A binder facing both a strand and a helix must satisfy backbone hydrogen bonds while fitting side chains to a mixed hydrophobic and polar surface. A site on a DUF3504 domain-containing protein from Anthozoa posed this problem for a nanobody.

Target: MKQQGEESVKHKPCIENEDLLRLKESAVMSPSAPQGLLNNVWFHITLYFCRRGREGQRNLKKSSFVFLQDENGNRYATMAHDEASKNHQGGLSDNTVSFEKLGRMYQTEHPNDEYNALCLYLEKLNPVCSAFFQYPKRSWKGPQEGVWFENRCLGVNKLGDMMKFLSKAANLSKIYTNHSVRATAITLWSDAGLSNRHGPRRVLAQTAKTRGGILEVPAY

Starting nanobody: EVQLVESGGGLVRAGGSLRLSCAASLRPSGRVIITMGWFRQDPGKEREFVAAINWILGTTSYPDSVKGRFTISKDNARNAVYLQMNNLKPEDTAVYYCAVALNFSGGPEDYDYWGQGTQVTVSS

This is the structural model for those sequences.
């Protein structure tokens, strides 16, 4: 252990606001090319849906996500995991699915928002690969290609190091971890003034619904 | 849940044009359209993909057999899709079906709802 008093440094896992802005504006997150699109989608799926386990992320599929609209007609993406679990056995599953609030990634007015990036990602995935997270195509010739990814899923180690990679590639002020992404989501809910009375899952769902997306940086 | 109504089929001479329409009636179900597409089928044959449009991104897809002759477009307010068919050939004669996917998919078996079909007949 290289640090006494691990409370302050190791346990301030939130990504600072300056670094969130730097990350959002970085070419490393640009959806215009396969690597940037993968990075964008990975970061936001992790942020909205709190998938921190490398094996859990490796098991995601295209069918893991559903696209809905709320009572006001606002469009959002959410996890189908609980819904797929209900239908998996061909019968009525128990109520565990209905008791959990799922995060909502709302479509916004910004054309480069995380909702549109997710949709583009799903369209450009290799159709014969069942995994959601796939390796960027090495021979990619440009945005006009129908497939941007290889028939090859991202490995557990690659997924586990994604936020460290992004921290370095975007030259952030700190080297963050995947855990930092979940902590950031919870902090964004608190900064938005939402109560903690419903717990983290409710806060994430409410923030996504209220703000139309957690990472909409107000950069006028 | 989703009802699809096709229209615009009929009889046309080779070289002519037709415009098919398909309107989706959505119940308040919370689901959104991801893709709408057109397929066609001759009796006794499998359905053939004709055109698709991604509802969110607006991107379109066509097989080589219709590329350059057919154009798919959408109207978000009406939840409708259109197929403009130009320079029609006798081999374009078929029943044309509209389909909707509520999930991202890679093939015809992934479309969730299908219309009743509209006949297109191209005479020589």
């Amino acid at each position: 252990m290289k640090q006494q008093g691990e409370e302050s440094v190791k346990h301030k896992p939130c990504i600072e606001n300056e670094d969130l802005l730097r990350l959002k504006e970085s070419a490393v997150m640009s959806p215009s090319a396969p690597q940037g699109l993968l990075n964008n989608v990975w970061f936001h799926i992790t942020l909205y849906f709190c998938r921190r386990g490398r094996e859990g992320q490796r098991n995601l599929k295209k069918s893991s996500f559903v696209f809905l609209q709320d009572e006001n007609g606002n469009r959002y993406a959410t996890m189908a995991h609980d819904e797929a679990s209900k239908n998996h056995q061909g019968g009525l599953s128990d109520n565990t699915v209905s008791f959990e609030k799922l995060g909502r990634m709302y479509q916004t007015e910004h054309p480069n928002d995380e909702y549109n990036a997710l949709c583009l990602y799903l369209e450009k995935l290799n159709p014969v690969c069942s995994a959601f997270f796939q390796y960027p195509k090495r021979s990619w010739k440009g945005p006009q290609e129908g497939v941007w990814f290889e028939n090859r899923c991202l490995g557990v180690n690659k997924l586990g190091d994604m936020m460290k990679f992004l921290s370095k590639a975007a030259n952030l002020s700190k080297i963050y971890t995947n855990h930092s992404v979940r902590a950031t989501a919870i902090t964004l809910w608190s900064d938005a003034g939402l109560s903690n009375r419903h717990g983290p899952r409710r806060v994430l769902a409410q923030t996504a619904k209220t703000r139309g997306g957690i990472l909409e940086v107000p950069a006028y | 849940e989703v009802q699809l109504v096709e229209s615009g089929g009929g009889l046309v001479r080779a070289g002519g044009s037709l415009r098919l329409s398909c309107a989706a009636s959505l119940r308040p179900s919370g689901r959104v359209i991801i893709t709408m597409g057109w397929f066609r089928q001759d009796p006794g044959k499998e359905r053939e993909f004709v055109a698709a449009i991604n509802w969110i991104l607006g991107t379109t897809s066509y097989p080589d057999s219709v590329k350059g002759r057919f154009t798919i477009s959408k109207d978000n307010a009406r939840n409708a899709v259109y197929l403009q068919m130009n320079n029609l050939k006798p081999e374009d004669t078929a029943v044309y079906y509209c389909a909707v996917a509520l999930n991202f998919s890679g093939g015809p078996e992934d479309y969730d709802y299908w219309g009743q079909g509209t006949q297109v007949t191209v005479s020589s």

All structures and binding outcomes here were computational predictions, not measurements. Numbering is sequential along each chain, and every swap was in the binder.

Initially, the binder's CDR1 paired its backbone with target strand residues Phe67 and Gln69. CDR2 lay against the target helix bearing Cys119 and Glu123, and CDR3's Phe104 reached both elements.

## Design 1: Gly30 and Ile34

In a word, the prediction for Gly30→His with Ile34→Glu was worse, and by far. Gly30 had made a backbone hydrogen bond with target Gln69, and Ile34 had rested on target Phe67. No reliable complex emerged. Burying a carboxylate against a phenyl ring may have been costly.

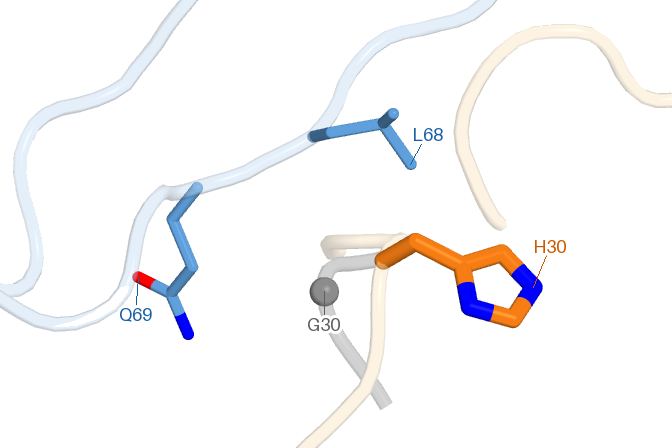
Gly30→His overlaid on the earlier pose, with the old residue gray, the new orange, and target Leu68 and Gln69 blue. In every panel, a dashed line is a polar contact in that particular model; the text counts only contacts that most of the models share.

## Design 2: Ile34 and Phe104

After Ile34→Leu and Phe104→Leu, the binder was predicted to hold more loosely than the start. Leu34 still met target Phe67, but Leu104 gave up target Phe67, Cys119 and Leu122 and only grazed Ser63. The smaller side chain probably could not replace the ring.

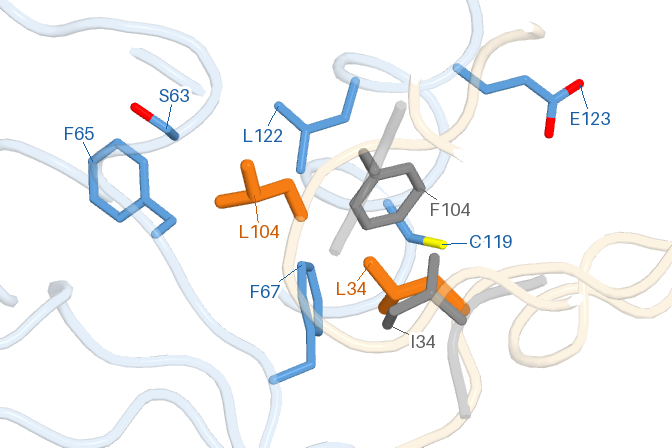
Phe104→Leu and Ile34→Leu with target Ser63, Phe67, Cys119 and Leu122.

## Design 3: Ser105 and Gly106

Predicted binding after Ser105→Leu and Gly106→Lys was better than the start's, making this the best design so far. Neither original residue had a lasting contact. Leu105 now leaned on target Lys62, while Lys106 lay against target Glu123 and hydrogen-bonded to its backbone. Binder Val32 also gained target Arg75. Longer side chains apparently extended CDR3's reach.

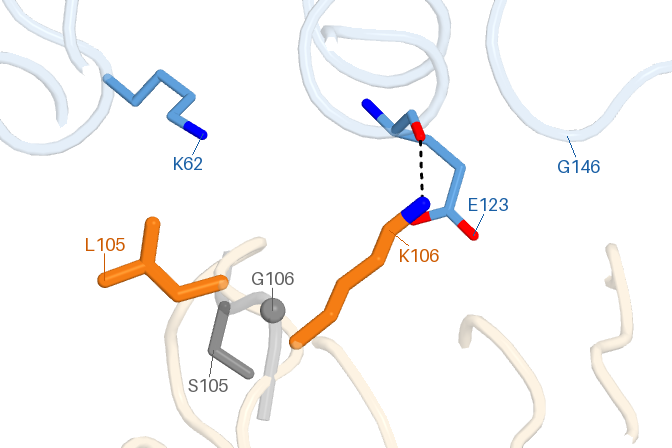
Gly106→Lys and Ser105→Leu with target Lys62, Glu123 and Gly146.

## Design 4: Ile34 and Leu57

For Ile34→Ser with Leu57→Trp, the computed verdict was far worse. Ile34 had covered target Phe67, and Leu57 target Cys119, Leu120 and Glu123. The variant could not be placed confidently. Serine offers little hydrophobic surface, and tryptophan may have crowded the helix.

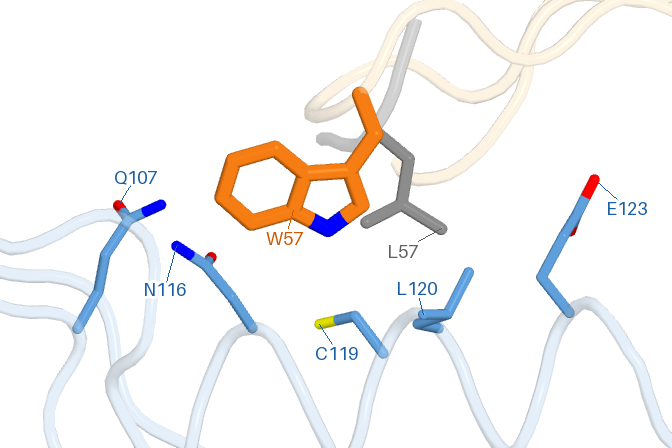
Leu57→Trp overlaid on the earlier pose, with target Cys119, Leu120 and Glu123.

## Design 5: Ile34 and Leu57

With Ile34→Tyr and Leu57→Ala, the expected hold was far looser than that of the best design so far. No dependable pose remained. Tyrosine may have been too bulky beside target Phe67, or alanine too short to cover the helix.

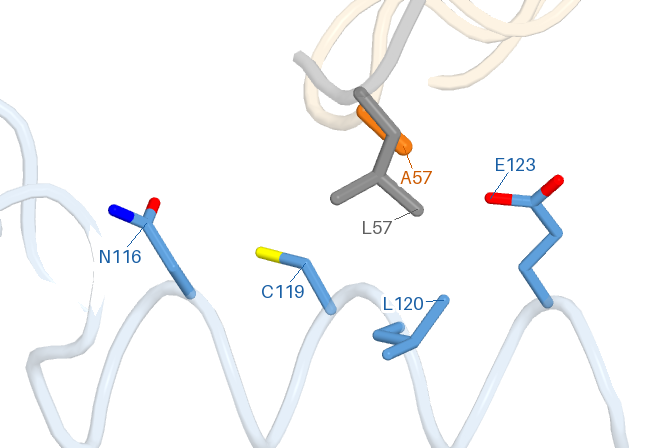
Leu57→Ala with target Asn116, Cys119, Leu120 and Glu123.

## Design 6: Ile56 and Leu105

Modelled binding after Ile56→Val and Leu105→Trp was worse than Design 3's. Val56 kept target Tyr115 and Cys119, while position 105 moved from target Lys62 to Ser63. Despite new contacts with target Arg75 and Asn116, binder Arg31 left target Leu68, and binder Leu57 and Lys106 stopped packing against target Glu123. The large indole may have unsettled the fit.

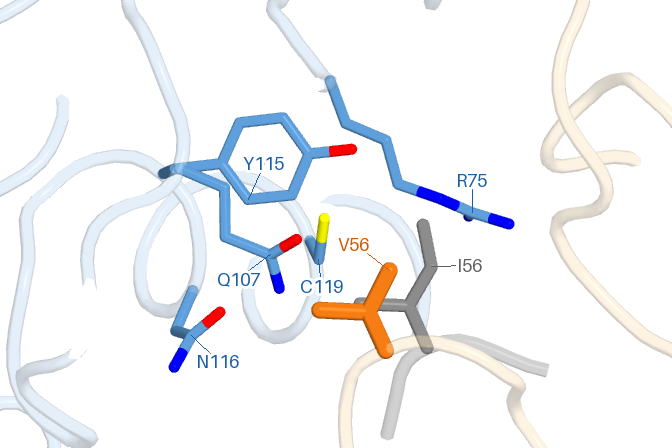
Ile56→Val with target Arg75, Tyr115, Asn116 and Cys119.

## Design 7: Val32 and Asn54

The prediction for Val32→Tyr with Asn54→His was, in short, far worse. Val32 had nestled against the target strand, pairing backbones with its Phe67, and Asn54 had hydrogen-bonded to target Glu123. No trustworthy complex resulted, perhaps because rings did not fit these close quarters.

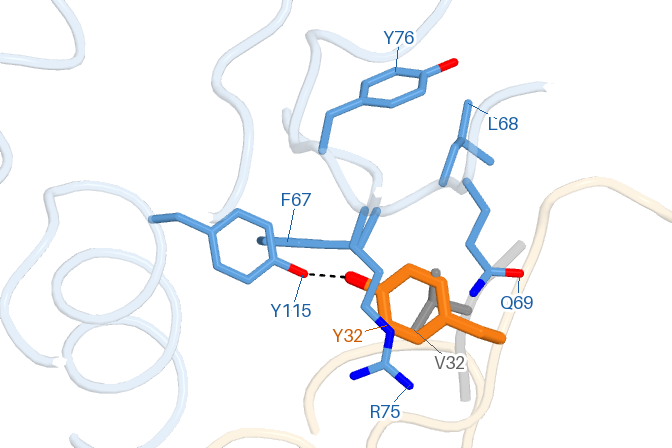
Val32→Tyr with target Phe67, Leu68, Gln69 and Arg75.

## Design 8: Asn54 and Phe104

After Asn54→Gly and Phe104→Leu, the predicted grip was far weaker than Design 3's, and the pose was uncertain. Glycine removed the amide that bonded to target Glu123, and leucine removed the ring spanning strand and helix. Either loss could have mattered.

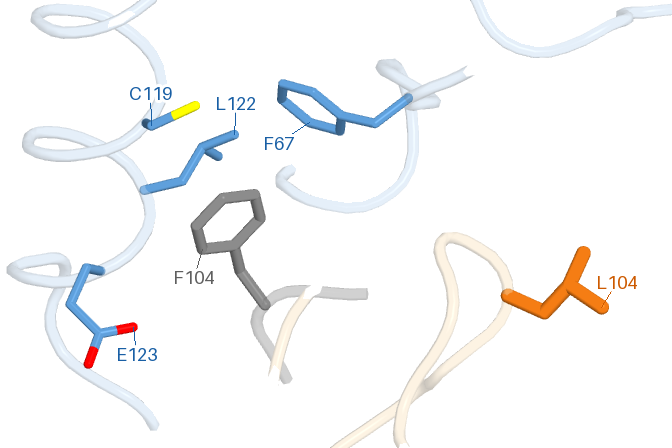
Phe104→Leu overlaid on the earlier pose, with target Phe67, Cys119, Leu122 and Glu123.

## Design 9: Thr59 and Phe104

Computed binding after Thr59→Lys and Phe104→Tyr fell far below that of the best design so far. Thr59 had hydrogen-bonded to target Glu123, whereas Lys59 lay against target Lys124, probably with electrostatic repulsion. Tyr104 kept the ring's contacts but brought a hydroxyl to a largely hydrophobic patch.

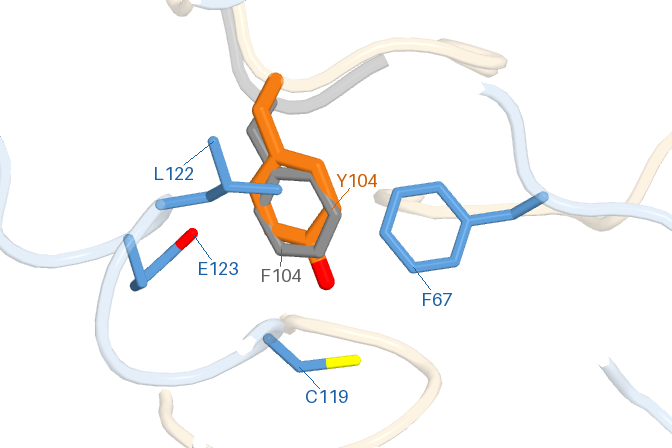
Phe104→Tyr with target Phe67, Cys119, Leu122 and Glu123.

## Design 10: Pro28 and Phe104

Pro28→Phe with Phe104→Tyr drew a simple prediction: far worse. Phe28 brushed target Gln69, where proline had made no stable contact, and Tyr104 kept the same partners. The contacts did not explain the drop. Its recurrence with tyrosine suggested a cost for burying the hydroxyl, though that swap was never tested alone.

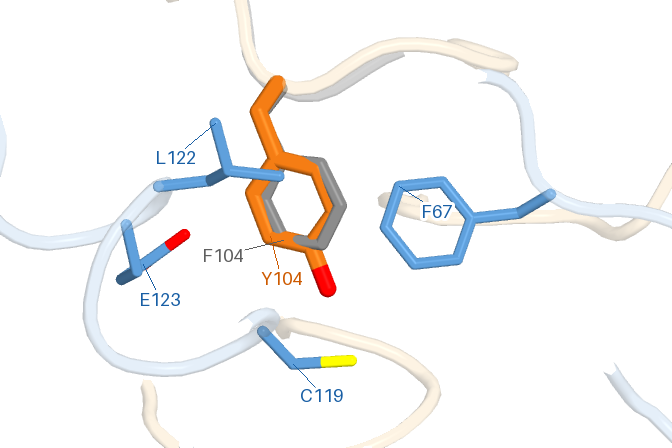
Phe104→Tyr among target Phe67, Cys119, Leu122 and Glu123.

## Design 11: Ile56 and Leu57

After Ile56→Val and Leu57→Ile, the binder was expected to hold about as tightly as Design 3, which was retained. Val56 lost target Tyr115 but kept Cys119, and Ile57 preserved leucine's contacts. The helix seemed tolerant of modest aliphatic changes.

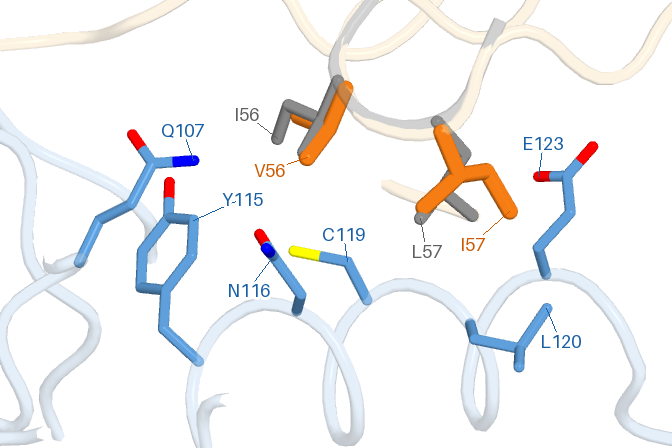
Leu57→Ile and Ile56→Val with target Tyr115, Cys119, Leu120 and Glu123.

## Design 12: Ile34 and Leu57

Predicted binding after Ile34→Leu and Leu57→Val was better than Design 3's, and both swaps were carried forward. Leu34 stayed on target Phe67, while Val57 kept target Leu120 and exchanged Cys119 and Glu123 for Asn116. Binder Lys106 traded packing against target Glu123 for a hydrogen bond to the backbone of target Gly146, and binder Leu105 left target Lys62. The loops may have settled more comfortably. Leu34's presence here also pointed to Leu104 as the likelier liability in Design 2.

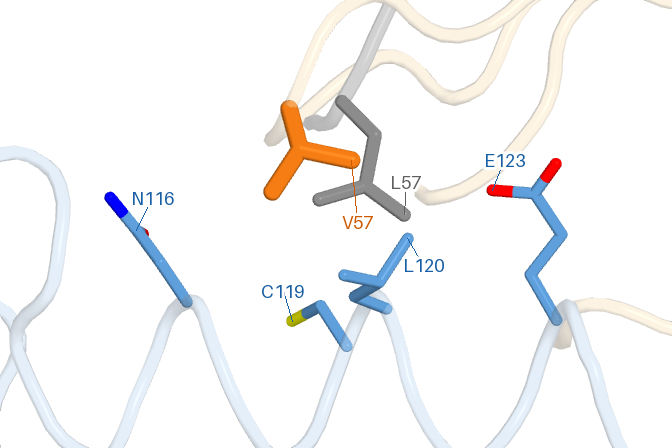
Leu57→Val with target Asn116, Cys119, Leu120 and Glu123.

## Design 13: Gly30 and Trp55

For Gly30→Asn with Trp55→Met, the prediction in a word was better, and this became the best design so far. Asn30 kept the backbone bond to target Gln69. Trp55 had skimmed target Arg75, whereas Met55 had no consistent partner. Binder Asn54 stopped packing against target Glu123 but kept its hydrogen bond. These contacts left the gain unexplained.

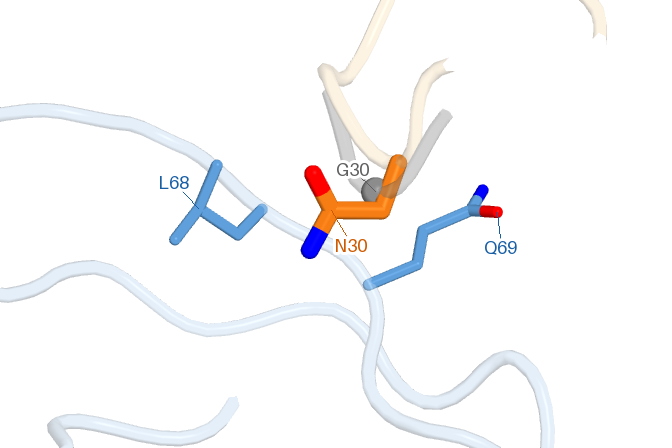
Gly30→Asn with target Leu68 and Gln69.

## Design 14: Ile56 and Val57

With Ile56→Trp and Val57→Asn, the modelled hold was far looser than Design 13's. Trp56 left target Tyr115 and took over Val57's former partners, Asn116 and Leu120, hydrogen-bonding to the first. Asn57 bonded to target Glu123, which lost its contacts with binder Thr59 and Phe104. The new hydrogen bonds apparently did not repay the disruption.

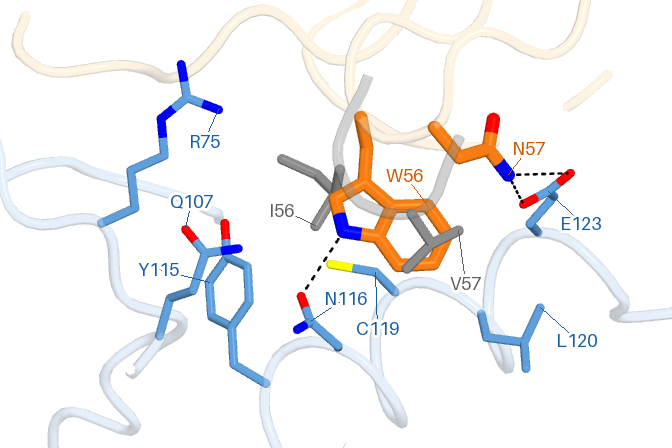
Ile56→Trp and Val57→Asn with target Tyr115, Asn116, Leu120 and Glu123.

## Design 15: Leu34 and Asn54

Expected binding after Leu34→Lys and Asn54→Trp was far worse than that of the best design so far, with no reliable pose. Lysine would have put a charge where leucine met target Phe67, and tryptophan probably could not reproduce asparagine's bond to target Glu123.

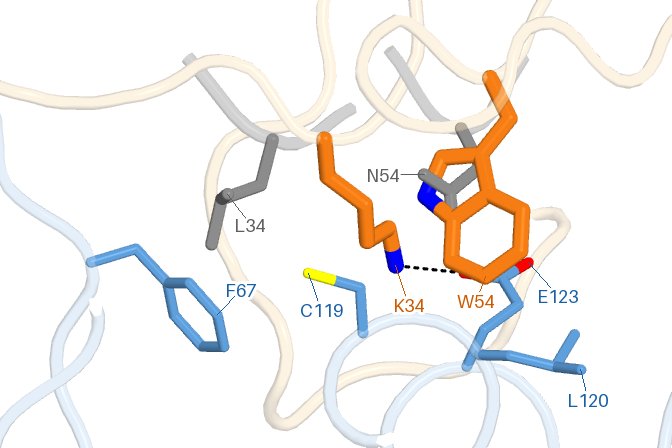
Asn54→Trp and Leu34→Lys with target Phe67, Cys119, Leu120 and Glu123.

## Design 16: Val57 and Phe104

For Val57→Thr with Phe104→Ile, the computed result was, briefly, far worse. Thr57 left target Asn116 for Cys119 and bonded to Glu123, while Ile104 abandoned the helix for target Ser63 and Val66. The binder shifted, forming new backbone bonds to the strand but losing those from its Val32 to target Phe67 and its Lys106 to target Gly146. The ring may have helped fix the orientation.

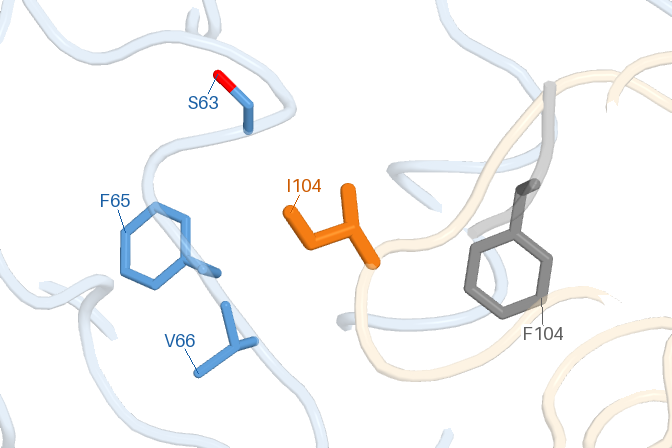
Phe104→Ile with target Ser63, Phe65 and Val66, the earlier binder overlaid on the new pose.

## The resulting interface

Design 13 was best overall, with predicted binding far better than the start's. It carried Gly30→Asn, Ile34→Leu, Trp55→Met, Leu57→Val, Ser105→Leu and Gly106→Lys, and its interface was modelled confidently.

Final nanobody: EVQLVESGGGLVRAGGSLRLSCAASLRPSNRVILTMGWFRQDPGKEREFVAAINMIVGTTSYPDSVKGRFTISKDNARNAVYLQMNNLKPEDTAVYYCAVALNFLKGPEDYDYWGQGTQVTVSS

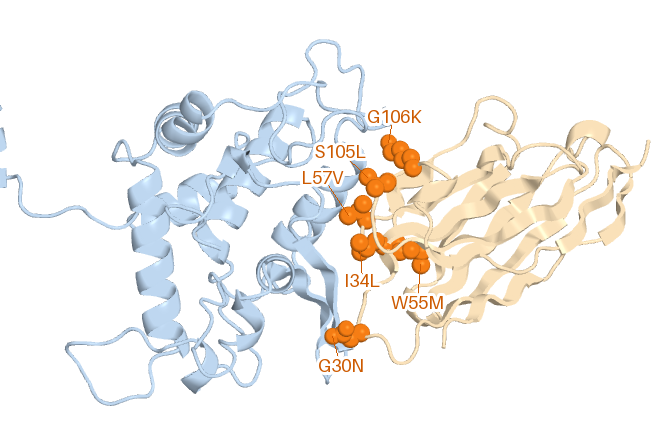
The final complex, with the target pale blue, the binder pale orange and side chains differing from the start as orange spheres.

Along the strand, the predictions favored backbone pairing from binder positions 30 and 32, a compact valine at 32, and leucine or isoleucine at 34 against target Phe67. Along the helix, they favored modest aliphatic side chains at binder positions 56 and 57, with Asn54 and Thr59 hydrogen-bonding to target Glu123. In CDR3, they favored phenylalanine at 104 and the pair Leu105 and Lys106, whose amine reached the target backbone.

Because swaps came in pairs, individual penalties remained inferences. The choices to avoid appeared to be charged, polar or aromatic residues at 34, large rings at 32, 54, 56 or 57, a positive charge at 59 beside target Lys124, and leucine, isoleucine or even tyrosine in place of Phe104.